A binder for this site has to bury a largely polar surface while giving its amides, hydroxyls and charges partners as good as the water they lose. The target is bS6, a protein of the small ribosomal subunit, from Verrucomicrobiota, and the site combines a helix face bearing glutamate, threonine and arginine with neighbouring loops. The binder is a nanobody, numbered sequentially along its chain. All structures and outcomes here come from prediction, without measurement, and real binding may differ.

Target sequence: MHTKTYKASFILDTHNYNQPTETIIERLKTVITSIQGEILNVLDMGDKALSRVTKQKFTSGRYVQIDIKGPGSIPQVLKEKLRLDKTINRILIETI

Starting nanobody: EVQLVESGGGLVQAGGSLRLSCVASGISSKLPFAAWYRQPPGNERDWVATIVSKKPYYADSVKGRFTVSRDNAKNTLYLQMNSLEPEDTATYYCWDFTENIWGQGTLVTVSS

Backbone model:
Amino acid sequence: MHTKTYKASFILDTHNYNQPTETIIERLKTVITSIQGEILNVLDMGDKALSRVTKQKFTSGRYVQIDIKGPGSIPQVLKEKLRLDKTINRILIETI
Amino acid sequence: EVQLVESGGGLVQAGGSLRLSCVASGISSKLPFAAWYRQPPGNERDWVATIVSKKPYYADSVKGRFTVSRDNAKNTLYLQMNSLEPEDTATYYCWDFTENIWGQGTLVTVSS
Repeated sequence: MHTKTYKASFILDTHNYNQPTETIIERLKTVITSIQGEILNVLDMGDKALSRVTKQKFTSGRYVQIDIKGPGSIPQVLKEKLRLDKTINRILIETI
Repeated sequence: EVQLVESGGGLVQAGGSLRLSCVASGISSKLPFAAWYRQPPGNERDWVATIVSKKPYYADSVKGRFTVSRDNAKNTLYLQMNSLEPEDTATYYCWDFTENIWGQGTLVTVSS
């Protein structure tokens, strides 16, 4: 069984839905484990201000990183399962 | 397509109780990730409660009074509201994060 290690970076929308970060993080962990991902680490990096020069911007975003061990399908399947979730503004997945 | 239908709202006196239901129907009608929101008259929708798997989360204003639960066999999300106060008056909505869909809402009016 070939597994890889990933760093998944998320920018969460903390403004438009008023949902606590912990509920979003728990949802992310549940989705990851449902696609055979093992959670190695969760880093809640807190709110960060986004650049004010963009026209479609949030004044802040919550940055979260999750280290994942799992099959090579993780990047594609994770993005697909979260594609409609409006509480997640950005997903970046890097193989590490 | 998935649809969400809220029910159980009504007029209740302060201190009373109500139980709201949100029933999911349609293709892939599971409620793995859903939440309750409310919109008081003349105000924006605000978060009330979320259940993720079996772990509930609540807004500070409703902790100890409201209980969120889910019946997976019935594809139904519940909100038990006890010790209701006039400030709980709102239209209550169910939101499915995965499908990004809202129900049409159920009105709760709490009189003093």

At the outset, the nanobody's framework residues Tyr37, Asp46 and Trp47 meet the target loop from Tyr17 to Pro20. CDR1 and CDR2 lie along the helix, while CDR3 reaches across to the loop carrying the target's Leu84, Lys86 and Thr87. Mutations are always in the nanobody, and each round builds on, and is compared with, the best design so far.

The first round changes phenylalanine 33 to tryptophan in CDR1, and the modelled interaction gets much weaker. The phenylalanine rests against the target's Arg27, Thr30 and Val31, whereas the variant cannot be placed reliably. The larger double ring may be too bulky against the helix.

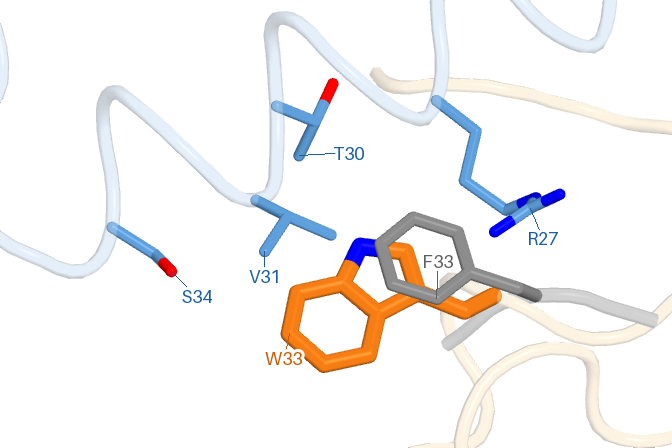
Phenylalanine 33 to tryptophan, with the old side chain in gray, the new one in orange and the target's Arg27, Thr30, Val31 and Ser34 in blue. Each close-up shows one of several predicted models, with close polar atoms joined by dashes; the text goes by what most predictions agree on, which may be fewer bonds.

With alanine 35 to serine, also in CDR1, predicted binding is reduced. The alanine has no consistent partner on the target and the variant has no dependable binding mode, so the contacts do not explain the loss.

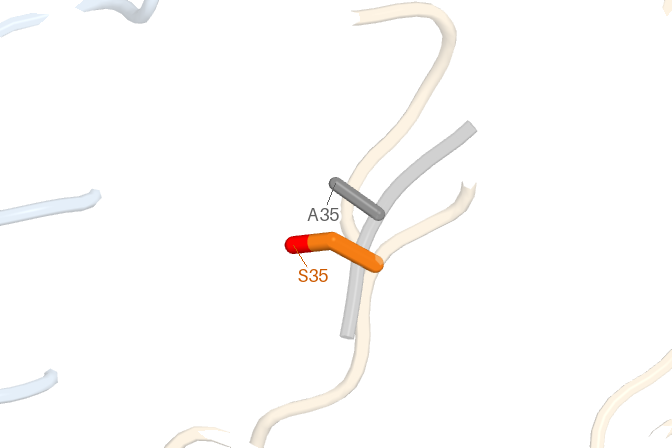
Alanine 35 to serine, with no target residue near enough to be drawn.

Combining phenylalanine 33 to histidine, alanine 35 to serine and, in CDR2, tyrosine 57 to phenylalanine leaves predicted binding essentially unchanged. His33 keeps the target's Arg27 and Thr30 but loses Val31, and Ser35 hydrogen-bonds to the target's Gln19. Phe57 retains the tyrosine's packing on Glu22 and Thr23 of the helix and adds Glu26, which the nanobody's Lys55 also reaches. Gains and losses may cancel, and the starting design stays.

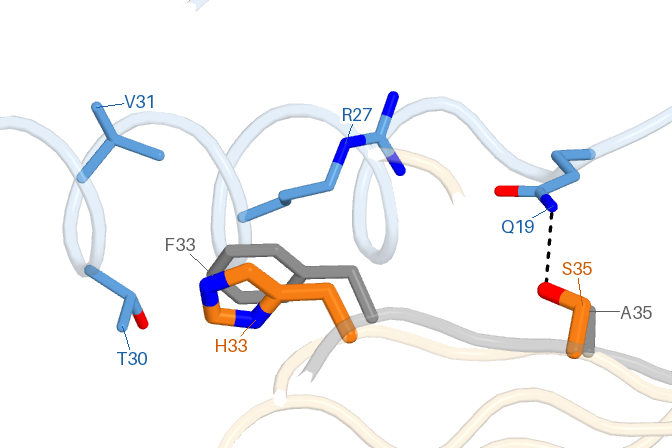
Phenylalanine 33 to histidine and alanine 35 to serine, beside the target's Gln19, Arg27, Thr30 and Val31.

Changing phenylalanine 33 to serine makes no appreciable difference to predicted binding. The small side chain only grazes the target's Thr30, and the nanobody shifts. Its Tyr37 and Trp95 let go of the target's Tyr17, Trp95 trades Thr87 for Arg27, and the nanobody's Thr98 finds the target's Ser34 and Lys81. This rearrangement may compensate for the missing ring, but the mutation is not kept.

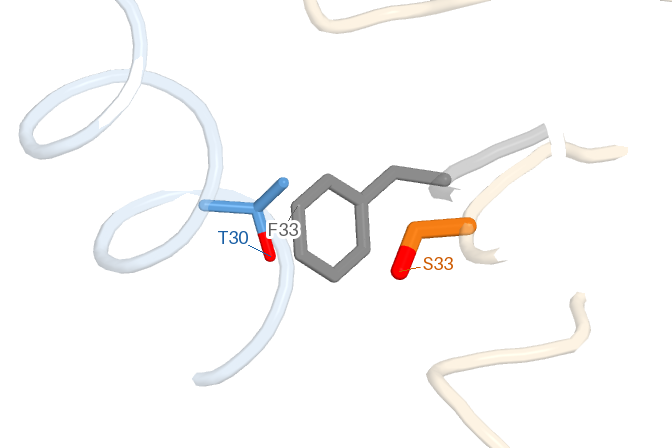
Phenylalanine 33 to serine near the target's Thr30, with the old binder superposed on the new pose.

After serine 53 to histidine in CDR2, the nanobody is predicted to bind more weakly. The serine just brushes the target's Thr30, and the histidine variant has no convincing placement. An imidazole ring may be too large here.

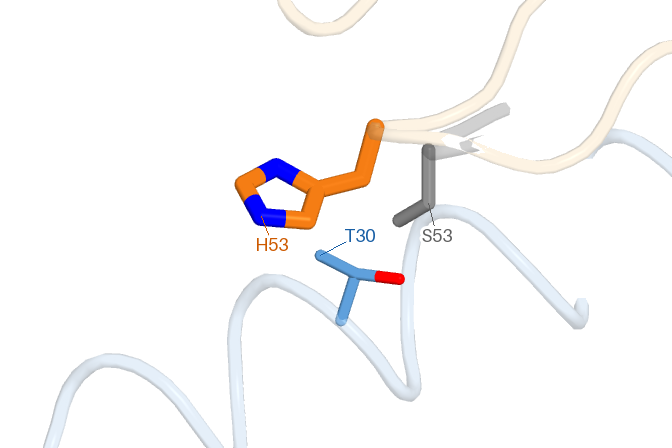
Serine 53 to histidine, next to the target's Thr30.

Pairing phenylalanine 33 to histidine with alanine 35 to serine weakens the modelled interaction. The ring that lay against the helix is replaced by a more polar one, and no reliable complex emerges. This variant differs from that of the third round only in keeping Tyr57, so phenylalanine there appears helpful, at least alongside these mutations.

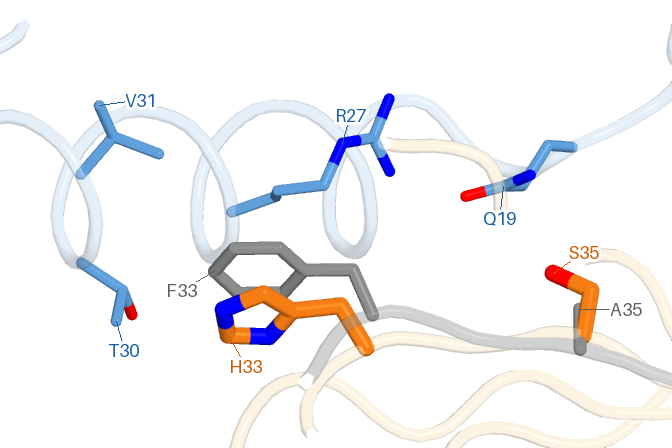
Phenylalanine 33 to histidine and alanine 35 to serine, overlaid on the earlier pose with the target's Gln19, Arg27, Thr30 and Val31.

The next round joins alanine 35 to serine and tyrosine 57 to phenylalanine with phenylalanine 97 to leucine in CDR3, and predicted binding is improved. Leu97 stays on the target's Arg27 but leaves Gln19, which now hydrogen-bonds to the nanobody's Ser35 and Thr50. Phe57 and Lys55 again gain the target's Glu26, although contacts with Val31, Thr87 and the Tyr17 backbone are lost. Removing the ring at 97 may let polar partners reach the glutamine's amide, but no single mutation can be credited. All three are carried forward.

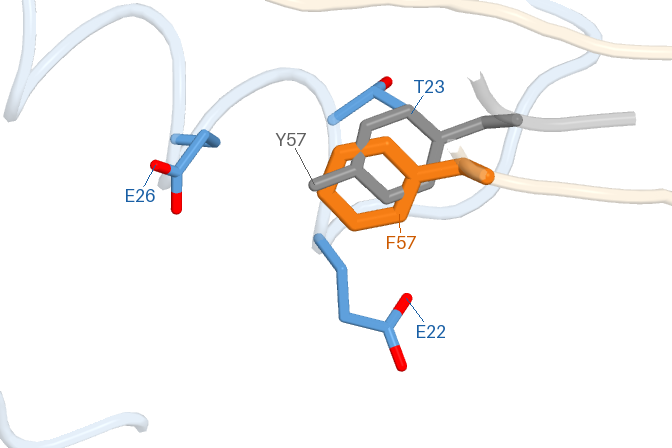
Tyrosine 57 to phenylalanine, with the target's Glu22, Thr23 and Glu26.

On this new background, phenylalanine 33 to tryptophan with phenylalanine 57 to valine sharply reduces predicted binding. The original rings cover the target's Arg27 and its Glu22, Thr23 and Glu26, respectively, and the variant has no trustworthy pose. Tryptophan was already costly alone, so valine's share is unknown.

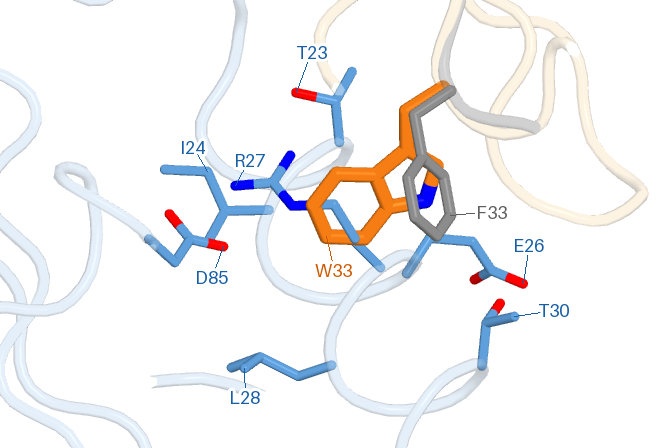
Phenylalanine 33 to tryptophan, overlaid on the earlier pose among target residues including Thr23, Glu26, Arg27, Thr30 and Asp85.

When phenylalanine 33 to leucine, valine 52 to asparagine and phenylalanine 57 to tyrosine come together, the modelled interaction gets far weaker. All three positions pack on the helix, with the nanobody's Val52 against the target's Glu26, and the variant cannot be positioned with confidence. Disturbing this much of the nonpolar cover may be too costly.

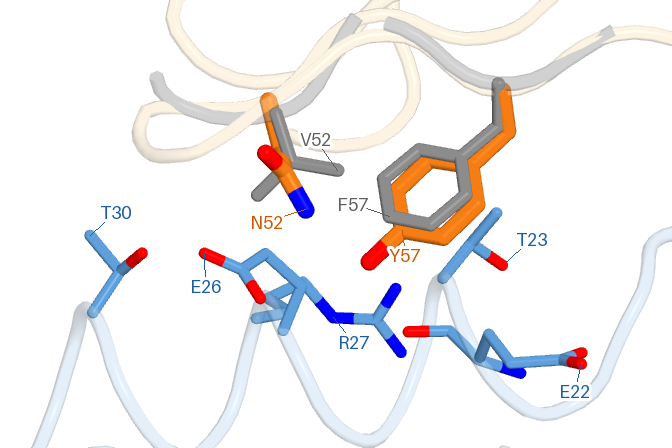
Phenylalanine 57 to tyrosine and valine 52 to asparagine, overlaid on the earlier pose with the target's Glu22, Thr23, Glu26, Arg27 and Thr30.

Threonine 50 to serine, in CDR2, produces a large drop in predicted binding. The threonine hydrogen-bonds to the target's Gln19 and packs against it and Thr23, while serine hardly reaches either. The salt bridge from the nanobody's Lys55 to the target's Glu26 also goes, and renewed contacts with Tyr17 and Lys86 do not compensate. The threonine's methyl group probably fills space and orients its hydroxyl.

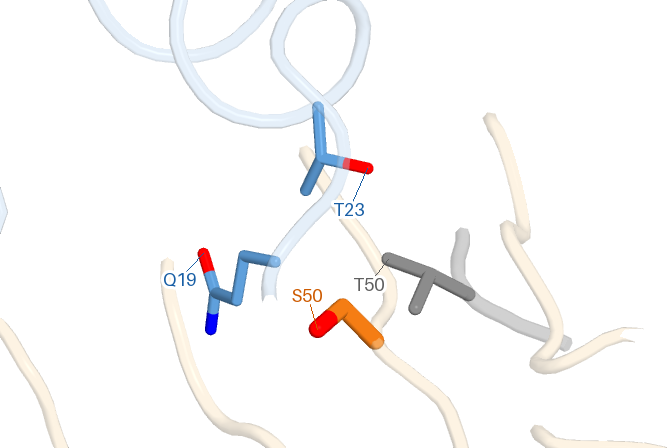
Threonine 50 to serine, facing the target's Gln19 and Thr23.

With phenylalanine 33 to tyrosine and serine 53 to threonine, the nanobody is predicted to bind more tightly. Tyr33 keeps the target's Arg27, reaches Val31 and hydrogen-bonds to Thr30, on which Thr53 now packs. The framework's Tyr37 regains the target's Tyr17, and Trp47 takes over from Thr50 against the target's Thr23. An added hydroxyl and methyl seem to suit a surface that is part polar and part nonpolar, though their contributions cannot be separated. Both mutations join the best design so far.

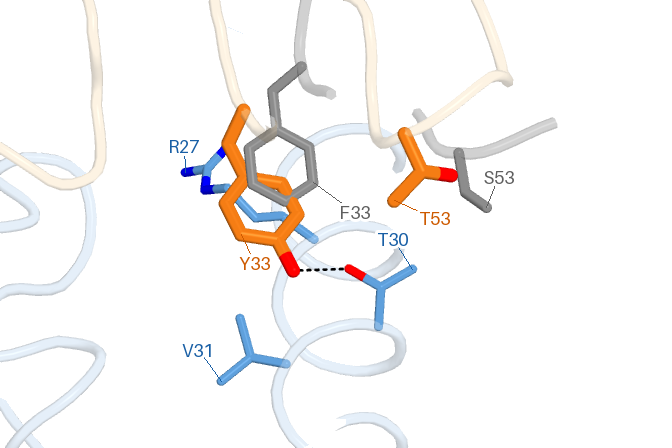
Phenylalanine 33 to tyrosine and serine 53 to threonine, with the target's Arg27, Thr30 and Val31.

Predicted binding falls steeply on changing phenylalanine 57 to methionine and, in CDR3, glutamate 99 to aspartate. The ring spans the target's Glu22, Thr23 and Glu26, whereas the glutamate only skims Leu84. A flexible methionine may be a poor substitute for a flat ring, but without a reliable pose the aspartate cannot be excluded as a cause.

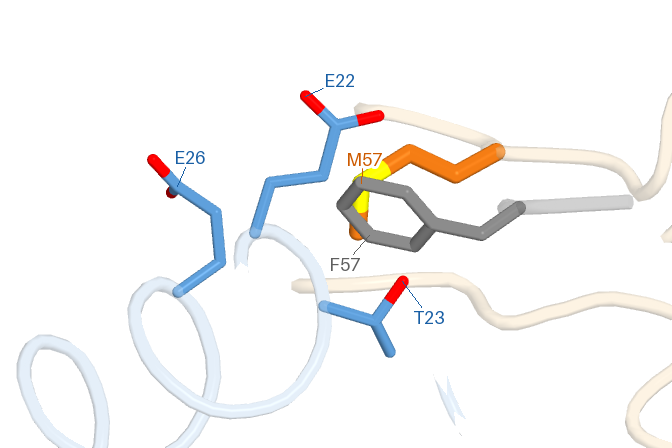
Phenylalanine 57 to methionine, beside the target's Glu22, Thr23 and Glu26.

Tyrosine 33 to phenylalanine, serine 35 to glycine and glutamate 99 to aspartate together make the modelled interaction much weaker. Phe33 still packs on the helix, but the hydrogen bonds from positions 33 and 35 to the target's Thr30 and Gln19 disappear. Asp99 remains marginal, while the nanobody's Trp95 and Asn100 lose the target's Thr87 and Leu84. The missing hydroxyls are a plausible cause, though CDR3 loosens too.

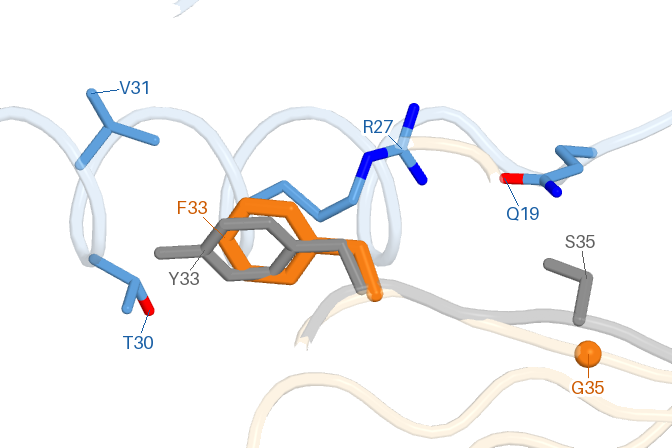
Tyrosine 33 to phenylalanine and serine 35 to glycine, with the target's Gln19, Arg27, Thr30 and Val31.

A round of valine 52 to aspartate, threonine 53 to serine and, in CDR3, tryptophan 95 to phenylalanine greatly reduces predicted binding. No dependable complex is found. Aspartate would bring a negative charge beside the target's Glu26, serine would offer less to Thr30, and the smaller ring might no longer span Tyr17, Lys86 and Thr87. Any of these could contribute.

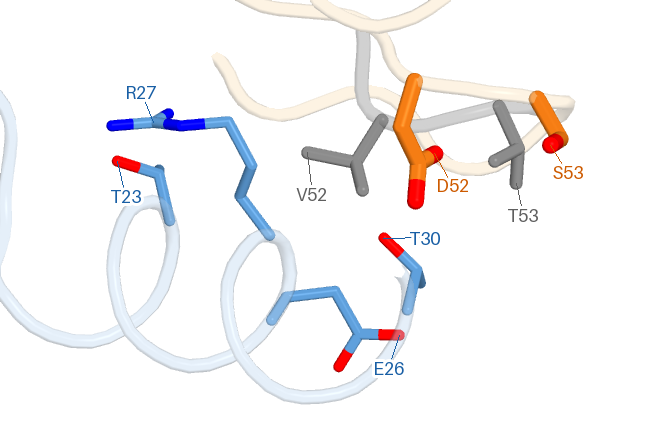
Valine 52 to aspartate and threonine 53 to serine, overlaid on the earlier pose with the target's Thr23, Glu26, Arg27 and Thr30.

Given threonine 50 to isoleucine, tryptophan 95 to asparagine and leucine 97 to glutamine, the nanobody is predicted to bind far more weakly. Ile50 packs on the target's Thr23 but cannot hydrogen-bond to Gln19. Asn95 keeps none of the tryptophan's contacts, Gln97 trades packing on the target's Arg27 for glancing contacts, and the framework's Tyr37 releases the target's Tyr17. The hold on both loops seems to slacken.

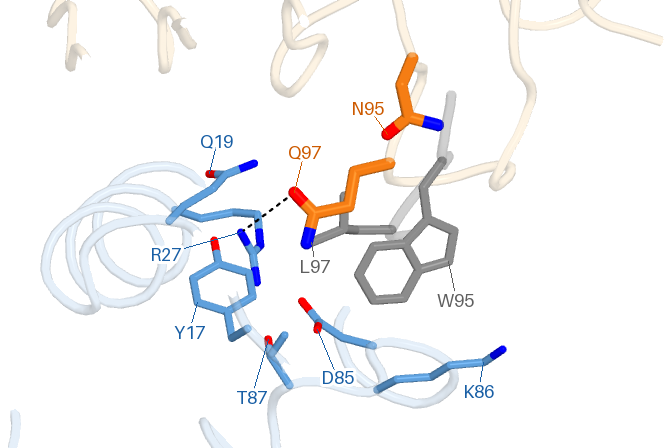
Leucine 97 to glutamine and tryptophan 95 to asparagine, with the target's Tyr17, Gln19, Arg27, Asp85, Lys86 and Thr87.

With leucine 97 to glutamine alone, the modelled interaction gets stronger. Instead of packing on the target's Arg27, the side chain hydrogen-bonds to Gln19, an amide meeting an amide. The nanobody's Thr98 gains a hydrogen bond to Arg27, while its Tyr33 loses the target's Val31. The mutation is kept, and it suggests that the previous round's loss came from position 50, position 95 or both.

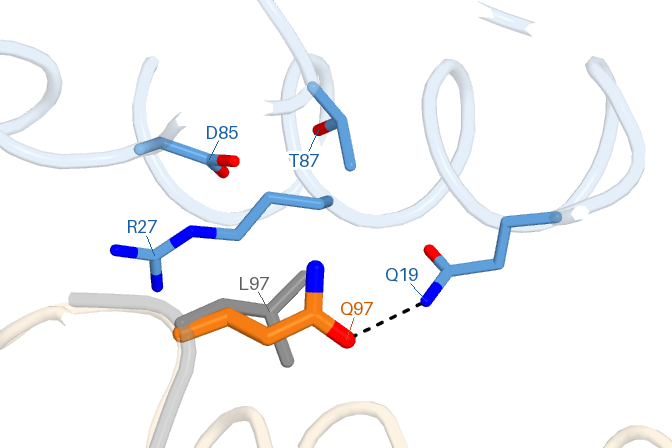
Leucine 97 to glutamine, among the target's Gln19, Arg27, Asp85 and Thr87.

Changing threonine 50 to serine, lysine 55 to valine and phenylalanine 57 to leucine leaves predicted binding much reduced. The variant has no credible placement. Valine cannot form the salt bridge to the target's Glu26, and leucine offers Glu22 and Thr23 no flat ring. However, serine at 50 was damaging alone earlier, so the blame cannot be divided.

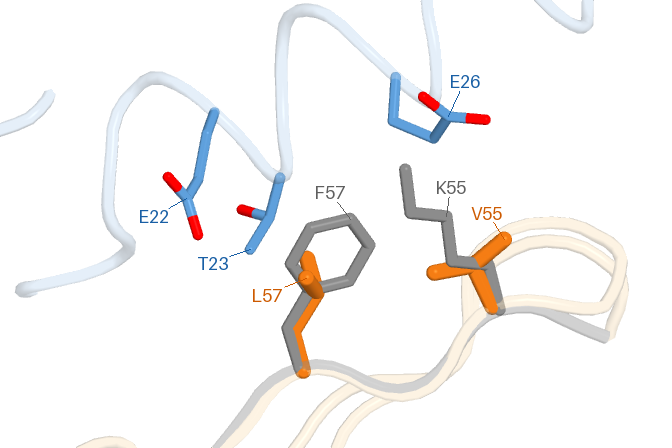
Phenylalanine 57 to leucine and lysine 55 to valine, overlaid on the earlier pose with the target's Glu22, Thr23 and Glu26.

The best design overall carries Tyr33, Ser35, Thr53, Phe57 and Gln97. It is predicted to bind much more tightly than the starting nanobody, though its modelled interface is only moderately certain.

Final nanobody: EVQLVESGGGLVQAGGSLRLSCVASGISSKLPYASWYRQPPGNERDWVATIVTKKPFYADSVKGRFTVSRDNAKNTLYLQMNSLEPEDTATYYCWDQTENIWGQGTLVTVSS

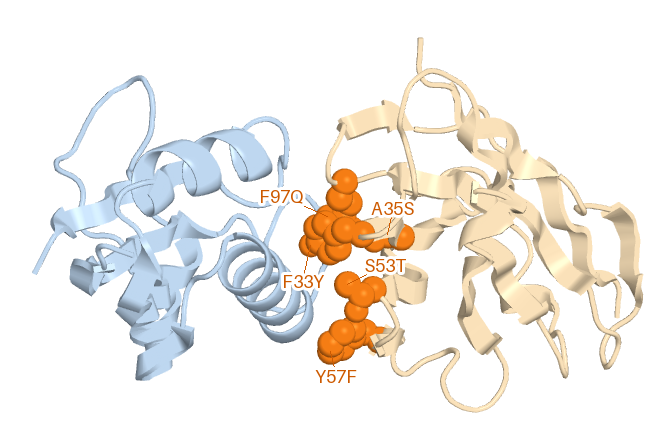
The whole final complex, with the target in pale blue, the binder in pale orange and the side chains that differ from the start as orange spheres.

The predictions favor a binder that surrounds the target's Gln19 with neutral hydrogen-bonding groups. In the final model these come from the nanobody's Tyr33, Ser35, Tyr37 and Gln97, with Tyr33 now bonding to Gln19 rather than Thr30. Context matters, since Ser35 is unfavorable on its own in the starting design. The framework secures the rest of that target loop, with Tyr37 on the target's Tyr17, Asp46 bonding to its Asn18 and Trp47 lying across Asn18 to Pro20.

Along the helix, the predictions favor packing on the carbon portions of polar side chains, with partners for their charged tips. The nanobody's Phe57 and Val52 cover the target from Glu22 to Arg27, its Lys55 pairs with the target's Glu26, and its Tyr33 and Thr98 share the target's Arg27. The other loop takes a broad aromatic, the nanobody's Trp95, against Lys86 and Thr87, with the nanobody's Asn100 against Leu84 and Lys86.

The clearest things to avoid in the nanobody, according to the models, are tryptophan at 33, histidine at 53 and serine in place of threonine at 50. Nonaromatic residues at 57, smaller ones at 95, polar ones at 52 and loss of the lysine at 55 also look unfavorable, but they appear only in combination with other mutations.